Researcher: The target is an F-box domain-containing protein from Armillaria, and the binder is a 66-residue miniprotein.

Target sequence: MYRQQTLQPMRSSTVTRLILTWCLFIPDEFLASYIELELSSYSTLTNLQCLTVETCPHINTFLRALSTRPGRNIMFPKMSKLDIESGSGDVLDMRILVELVESRRDQGALREFKIMWQQGFVNDDADTRSRWQQLCAPGGGIQISASITGL

Starting binder: MRFWREVRLESDDGELKLRFEFSDNEAVYYVNDKIYAIYPDFDRDDPEPVGFAYYDFLADVLSYLE

Computed backbone of the complex, before any changes:
């Protein structure tokens, strides 16, 4: 592997926006095992405000890794906007989605959430559906713009 | 087999765009649209070595973030 010695990209503390884009037809084994590792590589972006994710092929793994957990470091602690756009691949797991948005609203700084997911969804049981509806309602503490096919 | 990935970091002072493209037997890594590295001689039916090369590149470039 060749590396340019004059590469001086930028200081991590100054990065406010991260845009992650995958091609639509990327092989599963190429990406599935590396999503959590890739996210950990961005852990120095402590001042990140906005994360945009385009065509992620393993959305449920990505959302789970991005969720906050009590007693653990909060990745992207200042992230206020998350924008997710549809890719090919997995159906969206609504339980995982609701857990992500709730955790980031409550334990993080998330205030704007946008999702466009055309592959459909699973796991929208009555509890999950009720929690999602409350998140989307006025006064839910977060601005949500969602277009999820079949919901 | 043909696939790509792109990562963009934006700050007040500018942006850094990292792009990885794999086509045929060759992986090409770009930084701000300029070729940064070329990894030839991949088996086009075995993507795992290409994945290691991509994450190695990503880790290497991100090591310069302070």
């Amino acid at each position: 592997m060749y590396r340019q010695q004059t590469l001086q990209p930028m200081r991590s503390s100054t990065v406010t926006r991260l845009i992650l884009t995958w091609c639509l037809f990327i092989p599963d084994e190429f990406l599935a095992s590396y999503i959590e590792l890739e996210l950990s590589s961005y852990s120095t972006l402590t001042n990140l405000q906005c994360l945009t994710v385009e065509t992620c092929p393993h959305i449920n793994t990505f959302l789970r890794a991005l969720s906050t957990r009590p007693g653990r470091n909060i990745m992207f602690p200042k992230m206020s906007k998350l924008d997710i756009e549809s890719g090919s691949g997995d159906v969206l797991d609504m339980r995982i989605l609701v857990e992500l948005v709730e955790s980031r609203r409550d334990q993080g700084a998330l205030r704007e959430f946008k999702i466009m997911w055309q592959q459909g969804f699973v796991n929208d049981d009555a509890d999950t559906r009720s929690r999602w509806q409350q998140l989307c309602a006025p006064g839910g503490g977060i601005q949500i713009s969602a277009s999820i096919t079949g919901l | 087999m043909r696939f790509w990935r792109e990562v963009r970091l934006e700050s007040d002072d500018g942006e850094l765009k990292l792009r990885f493209e794999f086509s045929d037997n060759e992986a090409v890594y770009y930084v701000n649209d300029k070729i940064y590295a070329i990894y030839p001689d991949f088996d086009r039916d075995d993507p795992e070595p290409v994945g290691f090369a991509y994450y190695d590149f990503l880790a290497d470039v991100l090591s310069y973030l302070e």

Everything said here about structure and binding comes from computer models; no mutation has been tested by experiment. The first mutant carries one mutation in the binder's first strand, E10L. What does it do?

Modeller: Computed binding stays about level, so the starting design remains the best design so far. Glu10 forms a salt bridge with the target's Arg17, and Leu10 cannot. However, Leu10 keeps the backbone hydrogen bonds with Thr16 and Arg17 and still packs against Arg17 and Ile19. The retained contacts probably make up for the lost charge pair.

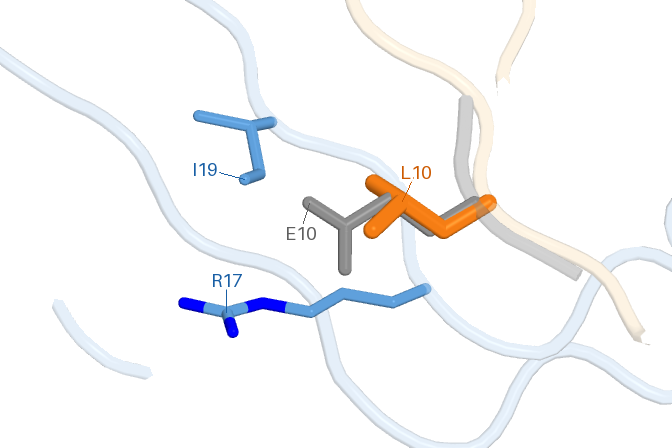
Close-up of E10L, with the old side chain gray, the new one orange, and the target's Arg17 and Ile19 blue. Here and below, any dashes link polar atoms that lie close in one sampled model; only those that persist from model to model count as bonds in the text.

Researcher: The next mutant puts E10L together with two more first-strand mutations, F3R and R5F. How does the trio compare with the starting design?

Modeller: It is predicted to improve binding, and all three mutations are carried forward. Residue 3 moves from the target's Ile26 and Pro27 to Leu24 and Phe25. Arg5 gives up packing on Trp22 and a salt bridge with Glu38, while Phe5 makes just slight contact with Thr21 and Leu24. Those local changes don't clearly explain the gain. E10L alone is neutral, so the benefit probably needs F3R, R5F or the combination, but nothing here separates them.

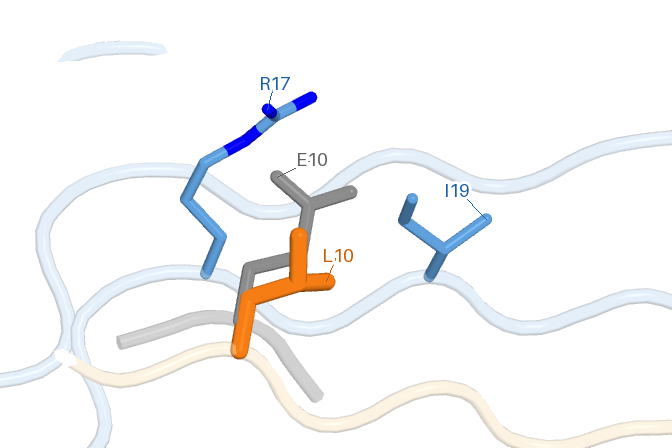
Close-up of E10L in the triple mutant, with the target's Arg17 and Ile19.

Researcher: Now three mutations on that new best: E6L and R8V in the first strand, and L65W near the binder's C-terminus.

Modeller: The modelled interface deteriorates, and the best design so far is kept. Leu6 and Val8 preserve the strand's backbone hydrogen bonds with the target's Thr21 and Ile19. The clearer change is at position 65: Leu65 packs on Met10 and Leu45, whereas Trp65 merely grazes Arg11, and the whole binder shifts. The larger tryptophan may not fit the space leucine fills, though the mutations aren't tested separately.

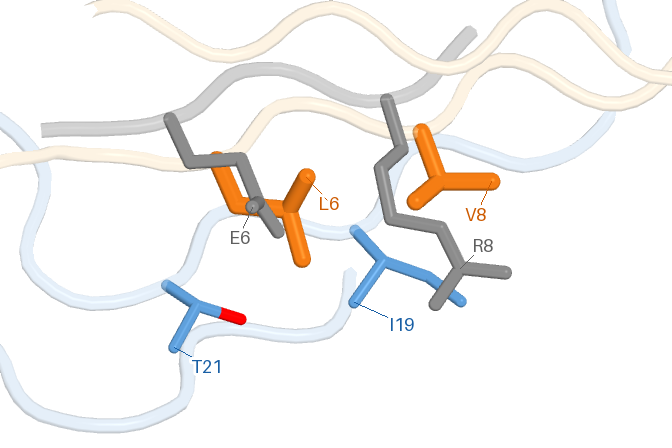
Close-up of R8V and E6L, with the target's Ile19 and Thr21.

Researcher: What about E6R in the strand, R44Q in a loop and Y55R in the helix, all together?

Modeller: This mutant is expected to reduce affinity, so none of its mutations is kept. The backbone bond from position 6 to the target's Thr21 survives. In the helix, Tyr55 packs on Tyr34 and Leu37, while Arg55 reaches only Leu37. Losing an aromatic side chain beside Tyr34 may contribute, but R44Q also removes a slight contact with Ile26, and the three effects can't be told apart.

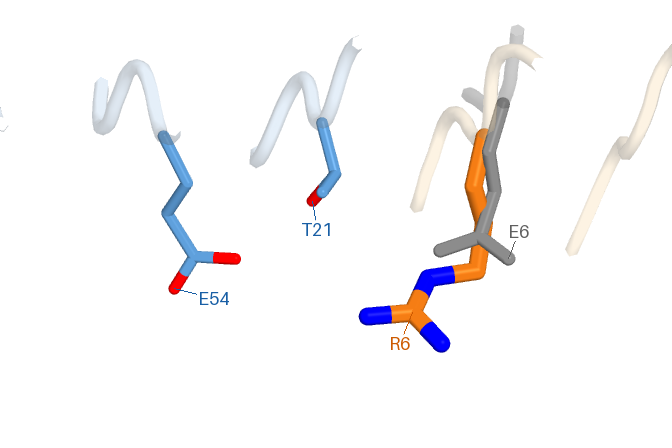
Close-up of E6R, with the target's Thr21 and Glu54.

Researcher: Next is a conservative change in a loop, D13E. The charge stays and the side chain grows longer.

Modeller: There is no real change in predicted binding, and the best design so far stands. Asp13 has no steady partner, while Glu13 forms a salt bridge with the target's Arg11 and packs on Thr14. At the same time, Pro47 and Val50 of the binder lose packing on Phe30 and Ile26. These shifts may offset the new charge pair.

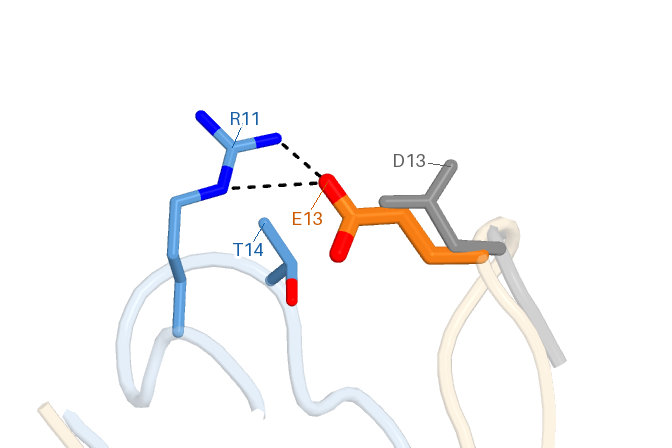
Close-up of D13E, with the target's Arg11 and Thr14.

Researcher: Position 6 comes up again in the next mutant, as E6Y, alongside R8I and I38M.

Modeller: Computed binding goes down, and the mutant is set aside. Tyr6 actually adds contacts, packing on the target's Thr21 and hydrogen bonding to Glu54. Ile8 behaves much as Arg8 does, holding its backbone bond and packing with Ile19. Elsewhere, the binder's Leu10 loses its packing on Ile19. The contacts don't explain the result well, and no single mutation can be blamed.

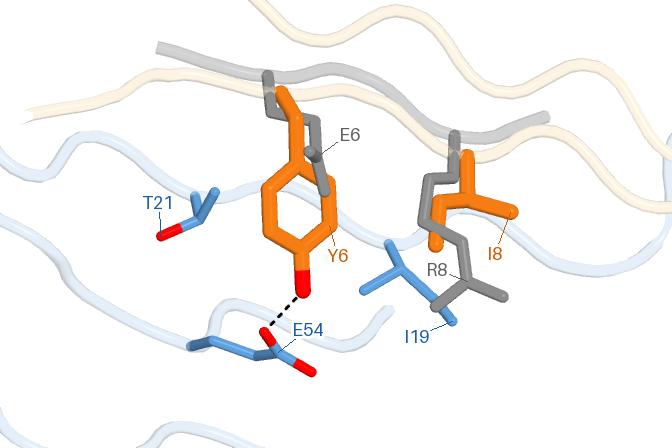
Close-up of E6Y and R8I, with the target's Ile19, Thr21 and Glu54.

Researcher: How does the binder respond to M1Q, at its very first residue?

Modeller: Affinity is predicted to hold steady, and the best design so far is unchanged. Met1 lightly touches the target's Phe25, and Gln1 has no steady contact. With so little there to begin with, there is probably little to lose by swapping a greasy side chain for a polar one.

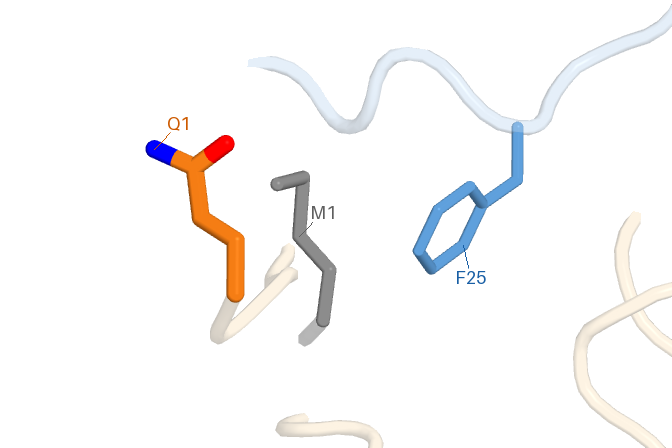
Close-up of M1Q, with the target's Phe25.

Researcher: Leu65 returns, this time as a single mutation, L65K.

Modeller: On its own, L65K is predicted to impair binding, so leucine stays. Leu65 packs on the target's Met10 and Leu45; Lys65 just brushes Arg11, and the binder shifts. A charged side chain is a poor substitute for leucine in a greasy contact, and Lys65 also ends up near another positive charge. Phe5 gains packing on Leu20, Trp22 and Glu38 in the shifted pose, but that doesn't rescue the prediction.

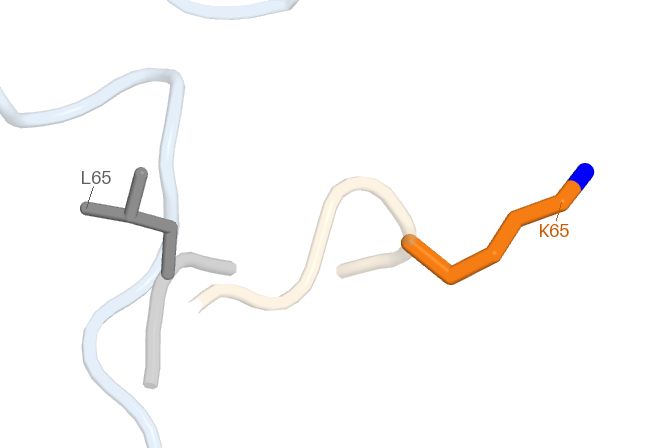
Close-up of L65K, with the old binder laid onto the new pose; no target residue is close enough to be drawn.

Researcher: Another triple mutant: M1V, F5Y and G14P.

Modeller: The modelled interface deteriorates badly, and the binder adopts a different pose. The best design so far is retained. Phe5's slight contacts with the target's Thr21 and Leu24 disappear in Tyr5, and Val1 finds no steady partner. Pro14 gains backbone hydrogen bonds with Thr16 and Arg17. Proline restricts the chain, so G14P may help cause the rearrangement, but the mutant doesn't isolate it.

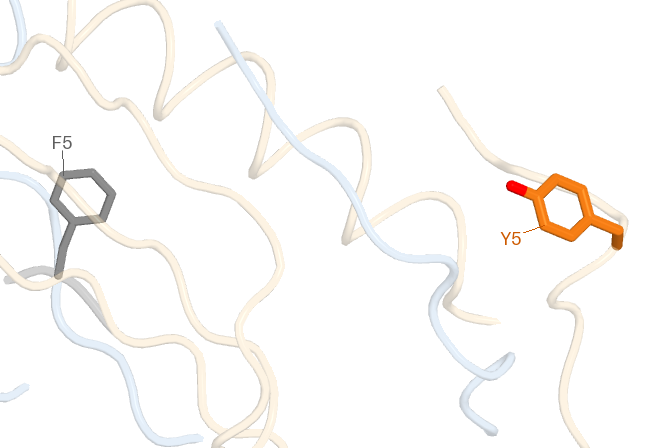
Close-up of F5Y, with the old binder laid onto the new pose; no target residue is close enough to be drawn.

Researcher: Moving to the helix, what does L58Q do by itself?

Modeller: It is expected to reduce affinity by a large margin, and it is not carried forward. Leu58 packs on the target's Leu37 and Glu38. Gln58 has only a light touch on Thr44, and the binder shifts, losing Tyr54's contacts with Tyr34 and Glu38 as well. A polar side chain probably can't replace leucine's greasy contact here.

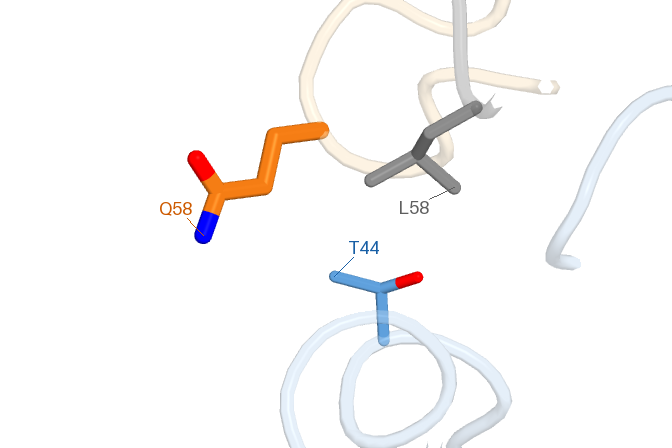
Close-up of L58Q, with the old binder laid onto the new pose and the target's Thr44 drawn.

Researcher: Then R3F, R8E and D13N together. This restores the starting residue at position 3 and reverses the charge at position 8.

Modeller: Predicted binding comes out about even, leaving the best design so far in place. Phe3 exchanges Arg3's packing on the target's Leu24 and Phe25 for Cys23, Ile26, Pro27 and Phe30. Glu8 keeps both the backbone bond and the packing with Ile19, and neither Asp13 nor Asn13 has a steady contact. Phenylalanine's greasy surface suits its new neighbors, but the binder's Val50 and Val61 lose contacts, so the changes may roughly cancel.

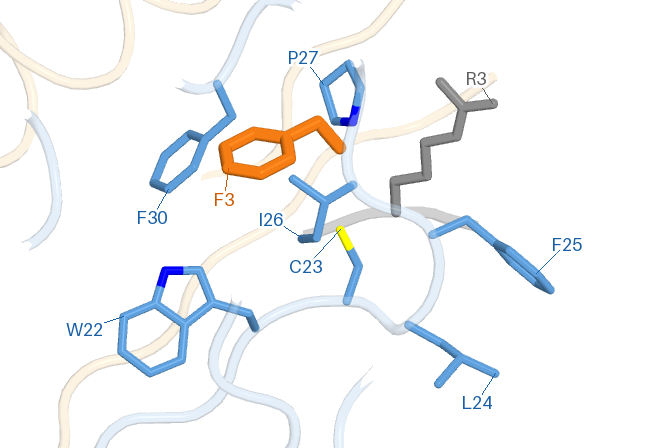
Close-up of R3F, with the target's Trp22, Cys23, Leu24, Phe25, Ile26, Pro27 and Phe30.

Researcher: Position 5 is tested alone with F5H. Does histidine suit it?

Modeller: F5H is predicted to impair binding, so phenylalanine stays. Locally this looks surprising: His5 hydrogen bonds to the target's Trp22 and Glu38 and to the backbone of Thr21, and it packs on Trp22, Leu24 and Glu38. Yet Tyr64 loses its backbone bond with Met10, and Leu65 loses its packing on Leu45. The new polar contacts may not repay what is lost at the helix end.

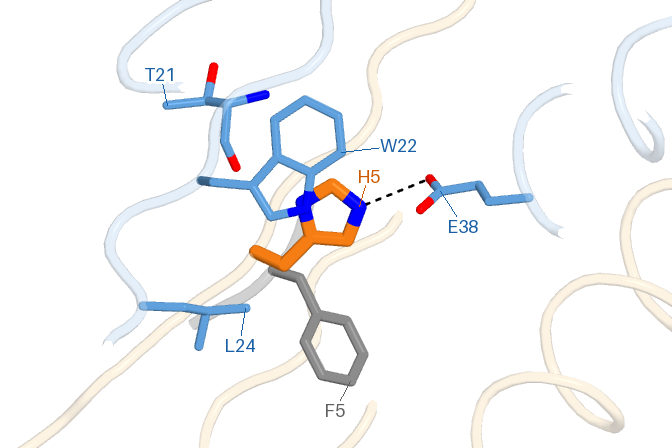
Close-up of F5H, with the target's Thr21, Trp22, Leu24 and Glu38.

Researcher: E15R reverses a charge in the second strand. What happens?

Modeller: Computed binding is essentially unchanged, and the best design so far remains. Both Glu15 and Arg15 make no more than light contact with the target's Met10. Met10 is uncharged, which may be why the sign of the charge matters little.

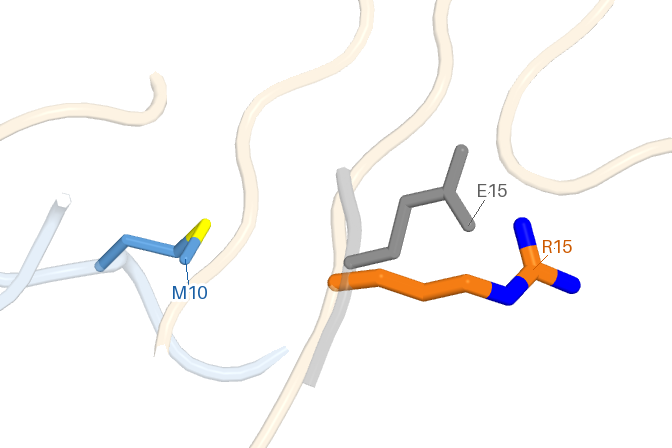
Close-up of E15R, with the target's Met10.

Researcher: Next come R3A and V7S in the first strand, with A37V in the fourth.

Modeller: Together they are predicted to weaken binding, and all three are dropped. Ala3 has only a glancing contact with the target's Cys23, where Arg3 packs on Leu24 and Phe25. Val7's packing on Leu20 and Tyr42 gives way to Ser7's hydrogen bonds with Glu38 and Tyr42. Val37 adds packing on the target's Met1 and Arg3. The loss of side-chain bulk at positions 3 and 7 is a plausible cause, but the two aren't separated.

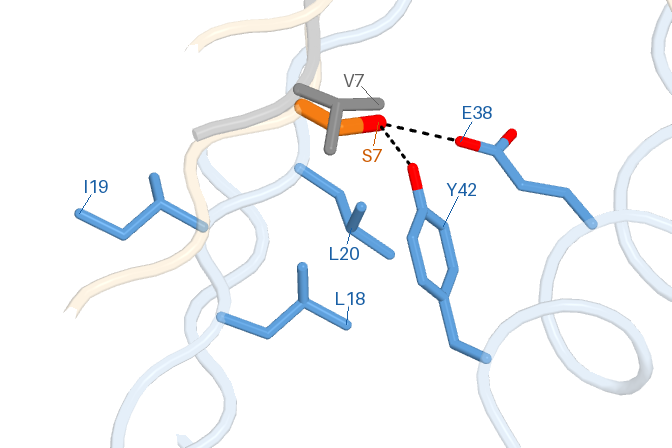
Close-up of V7S, with the target's Leu18, Ile19, Leu20, Glu38 and Tyr42.

Researcher: And D12H, in the loop between the first two strands?

Modeller: No meaningful change is predicted, so Asp12 stays. Aspartate and histidine each touch the target's Thr14 only lightly. The position probably contributes too little for this change of side chain to matter.

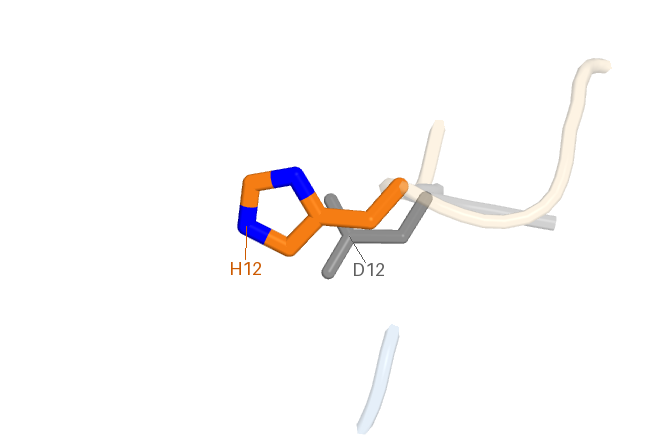
Close-up of D12H; no target residue is close enough to be drawn.

Researcher: Back to position 3, now with R3E as a single mutation.

Modeller: The modelled interface improves, and R3E is carried forward into a new best design so far. Glu3 keeps Arg3's packing on the target's Leu24 and Phe25, adds Cys23, and its side chain hydrogen bonds to the backbone of Phe25. That bond is a likely part of the gain. Elsewhere, Phe5 now packs on Trp22, Tyr54 on Leu31, and Arg44's side chain bonds to the backbone of Ile26, while Pro47 and Val50 lose packing.

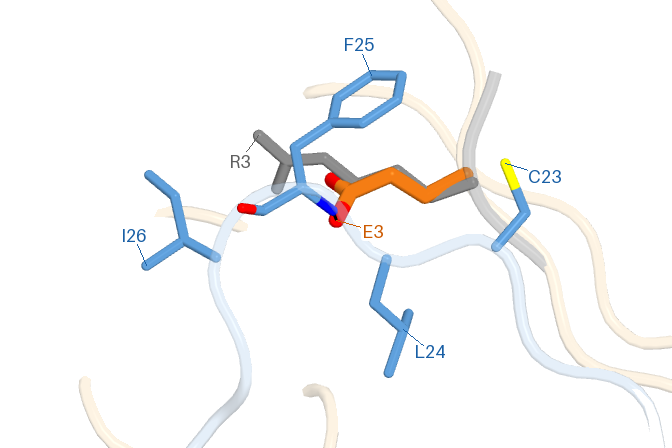
Close-up of R3E, with the target's Cys23, Leu24, Phe25 and Ile26.

Researcher: With Glu3 in place, does D13E behave any differently?

Modeller: It is again predicted to be neutral, and the best design so far keeps Asp13. Asp13 grazes the target's Arg11, and Glu13 turns that into a salt bridge. Pulling charges away from water has a cost, which may cancel the benefit.

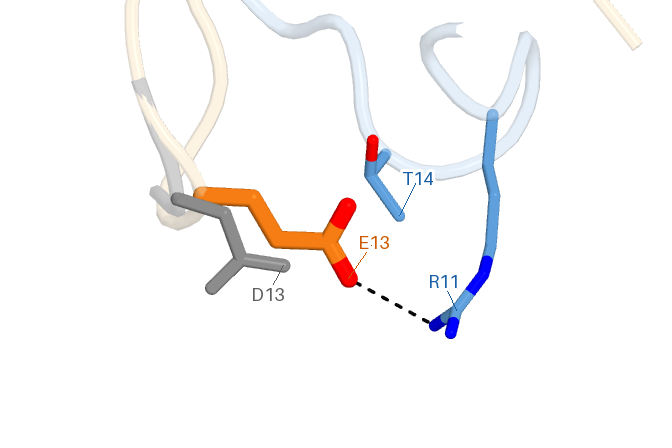
Close-up of D13E on the newer design, with the target's Arg11 and Thr14.

Researcher: What about D56R, a charge reversal in the helix?

Modeller: Computed binding falls, and the mutation isn't kept. Neither Asp56 nor Arg56 has a steady contact with the target, so its own contacts can't explain the drop. Elsewhere, Phe22 loses its packing on Leu24, and Arg44 loses its hydrogen bond to the backbone of Ile26.

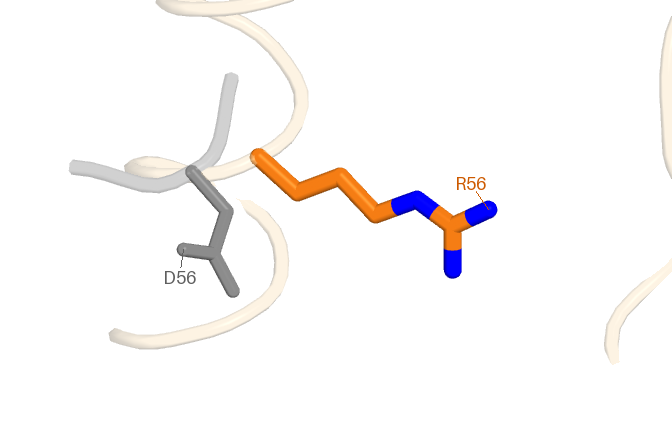
Close-up of D56R; no target residue is close enough to be drawn.

Researcher: One mutant combines D56R with W4F and R44I. How does it fare against the best design so far?

Modeller: It too is expected to reduce affinity, so the best design so far stands. Phe4 reproduces Trp4's packing on the target's Thr21 and Cys23 and its backbone bond with Cys23. Ile44 can't replace the hydrogen bond from Arg44's side chain to the backbone of Ile26, and Glu66 loses its bonds with Ser12. D56R is predicted to be harmful alone, so it may account for much of this; the other two remain unresolved.

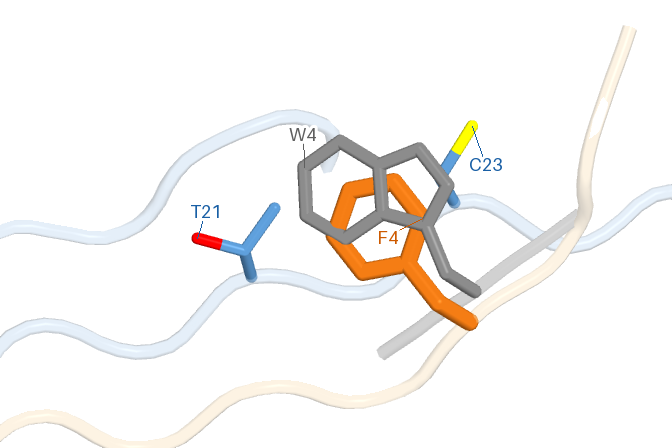
Close-up of W4F, with the target's Thr21 and Cys23.

Researcher: Which design comes out best overall, and how does it differ from the start?

Modeller: The best is the one that gained R3E. Relative to the starting design it carries F3E, R5F and E10L, and it is predicted to bind better.

Final binder: MREWFEVRLLSDDGELKLRFEFSDNEAVYYVNDKIYAIYPDFDRDDPEPVGFAYYDFLADVLSYLE

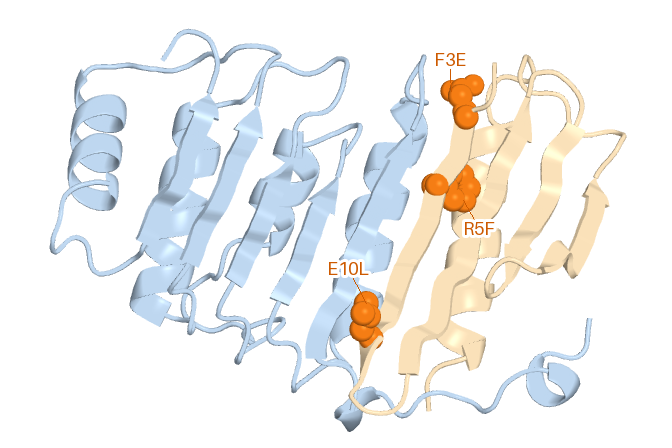
The whole final complex, target pale blue and binder pale orange, with the side chains that differ from the start as orange spheres.

Researcher: So what does this target want from a binder?

Modeller: The predictions favor a first strand that pairs with the target's strand from Thr16 to Cys23, backed by a helix against the target's Tyr34 to Tyr42. Along the strand, positions 4, 6, 8 and 10 supply backbone hydrogen bonds, which persist through every side-chain change tried there. Position 10 accepts leucine as well as glutamate.

At position 3, glutamate is favored: it packs beside Leu24 and Phe25 and bonds to the backbone of Phe25. Position 5 favors phenylalanine over histidine, even though histidine makes more polar contacts. Tyrosine there appears only in a poor triple mutant, so it remains unjudged.

The helix side needs greasy anchors. Leu58 and Leu65 are the clearest, since a polar or charged replacement at either is predicted to hurt. Keeping Val7 and Tyr55 looks prudent, but their replacements were tested only in combinations. Asp56 is also best left alone, for reasons the contacts don't show.

Positions 1, 12, 13 and 15 tolerate the single changes tried, so they offer little leverage. Above all, avoid judging a mutation by its new contacts alone: an added salt bridge at position 13 or extra hydrogen bonds at position 5 bring no predicted gain.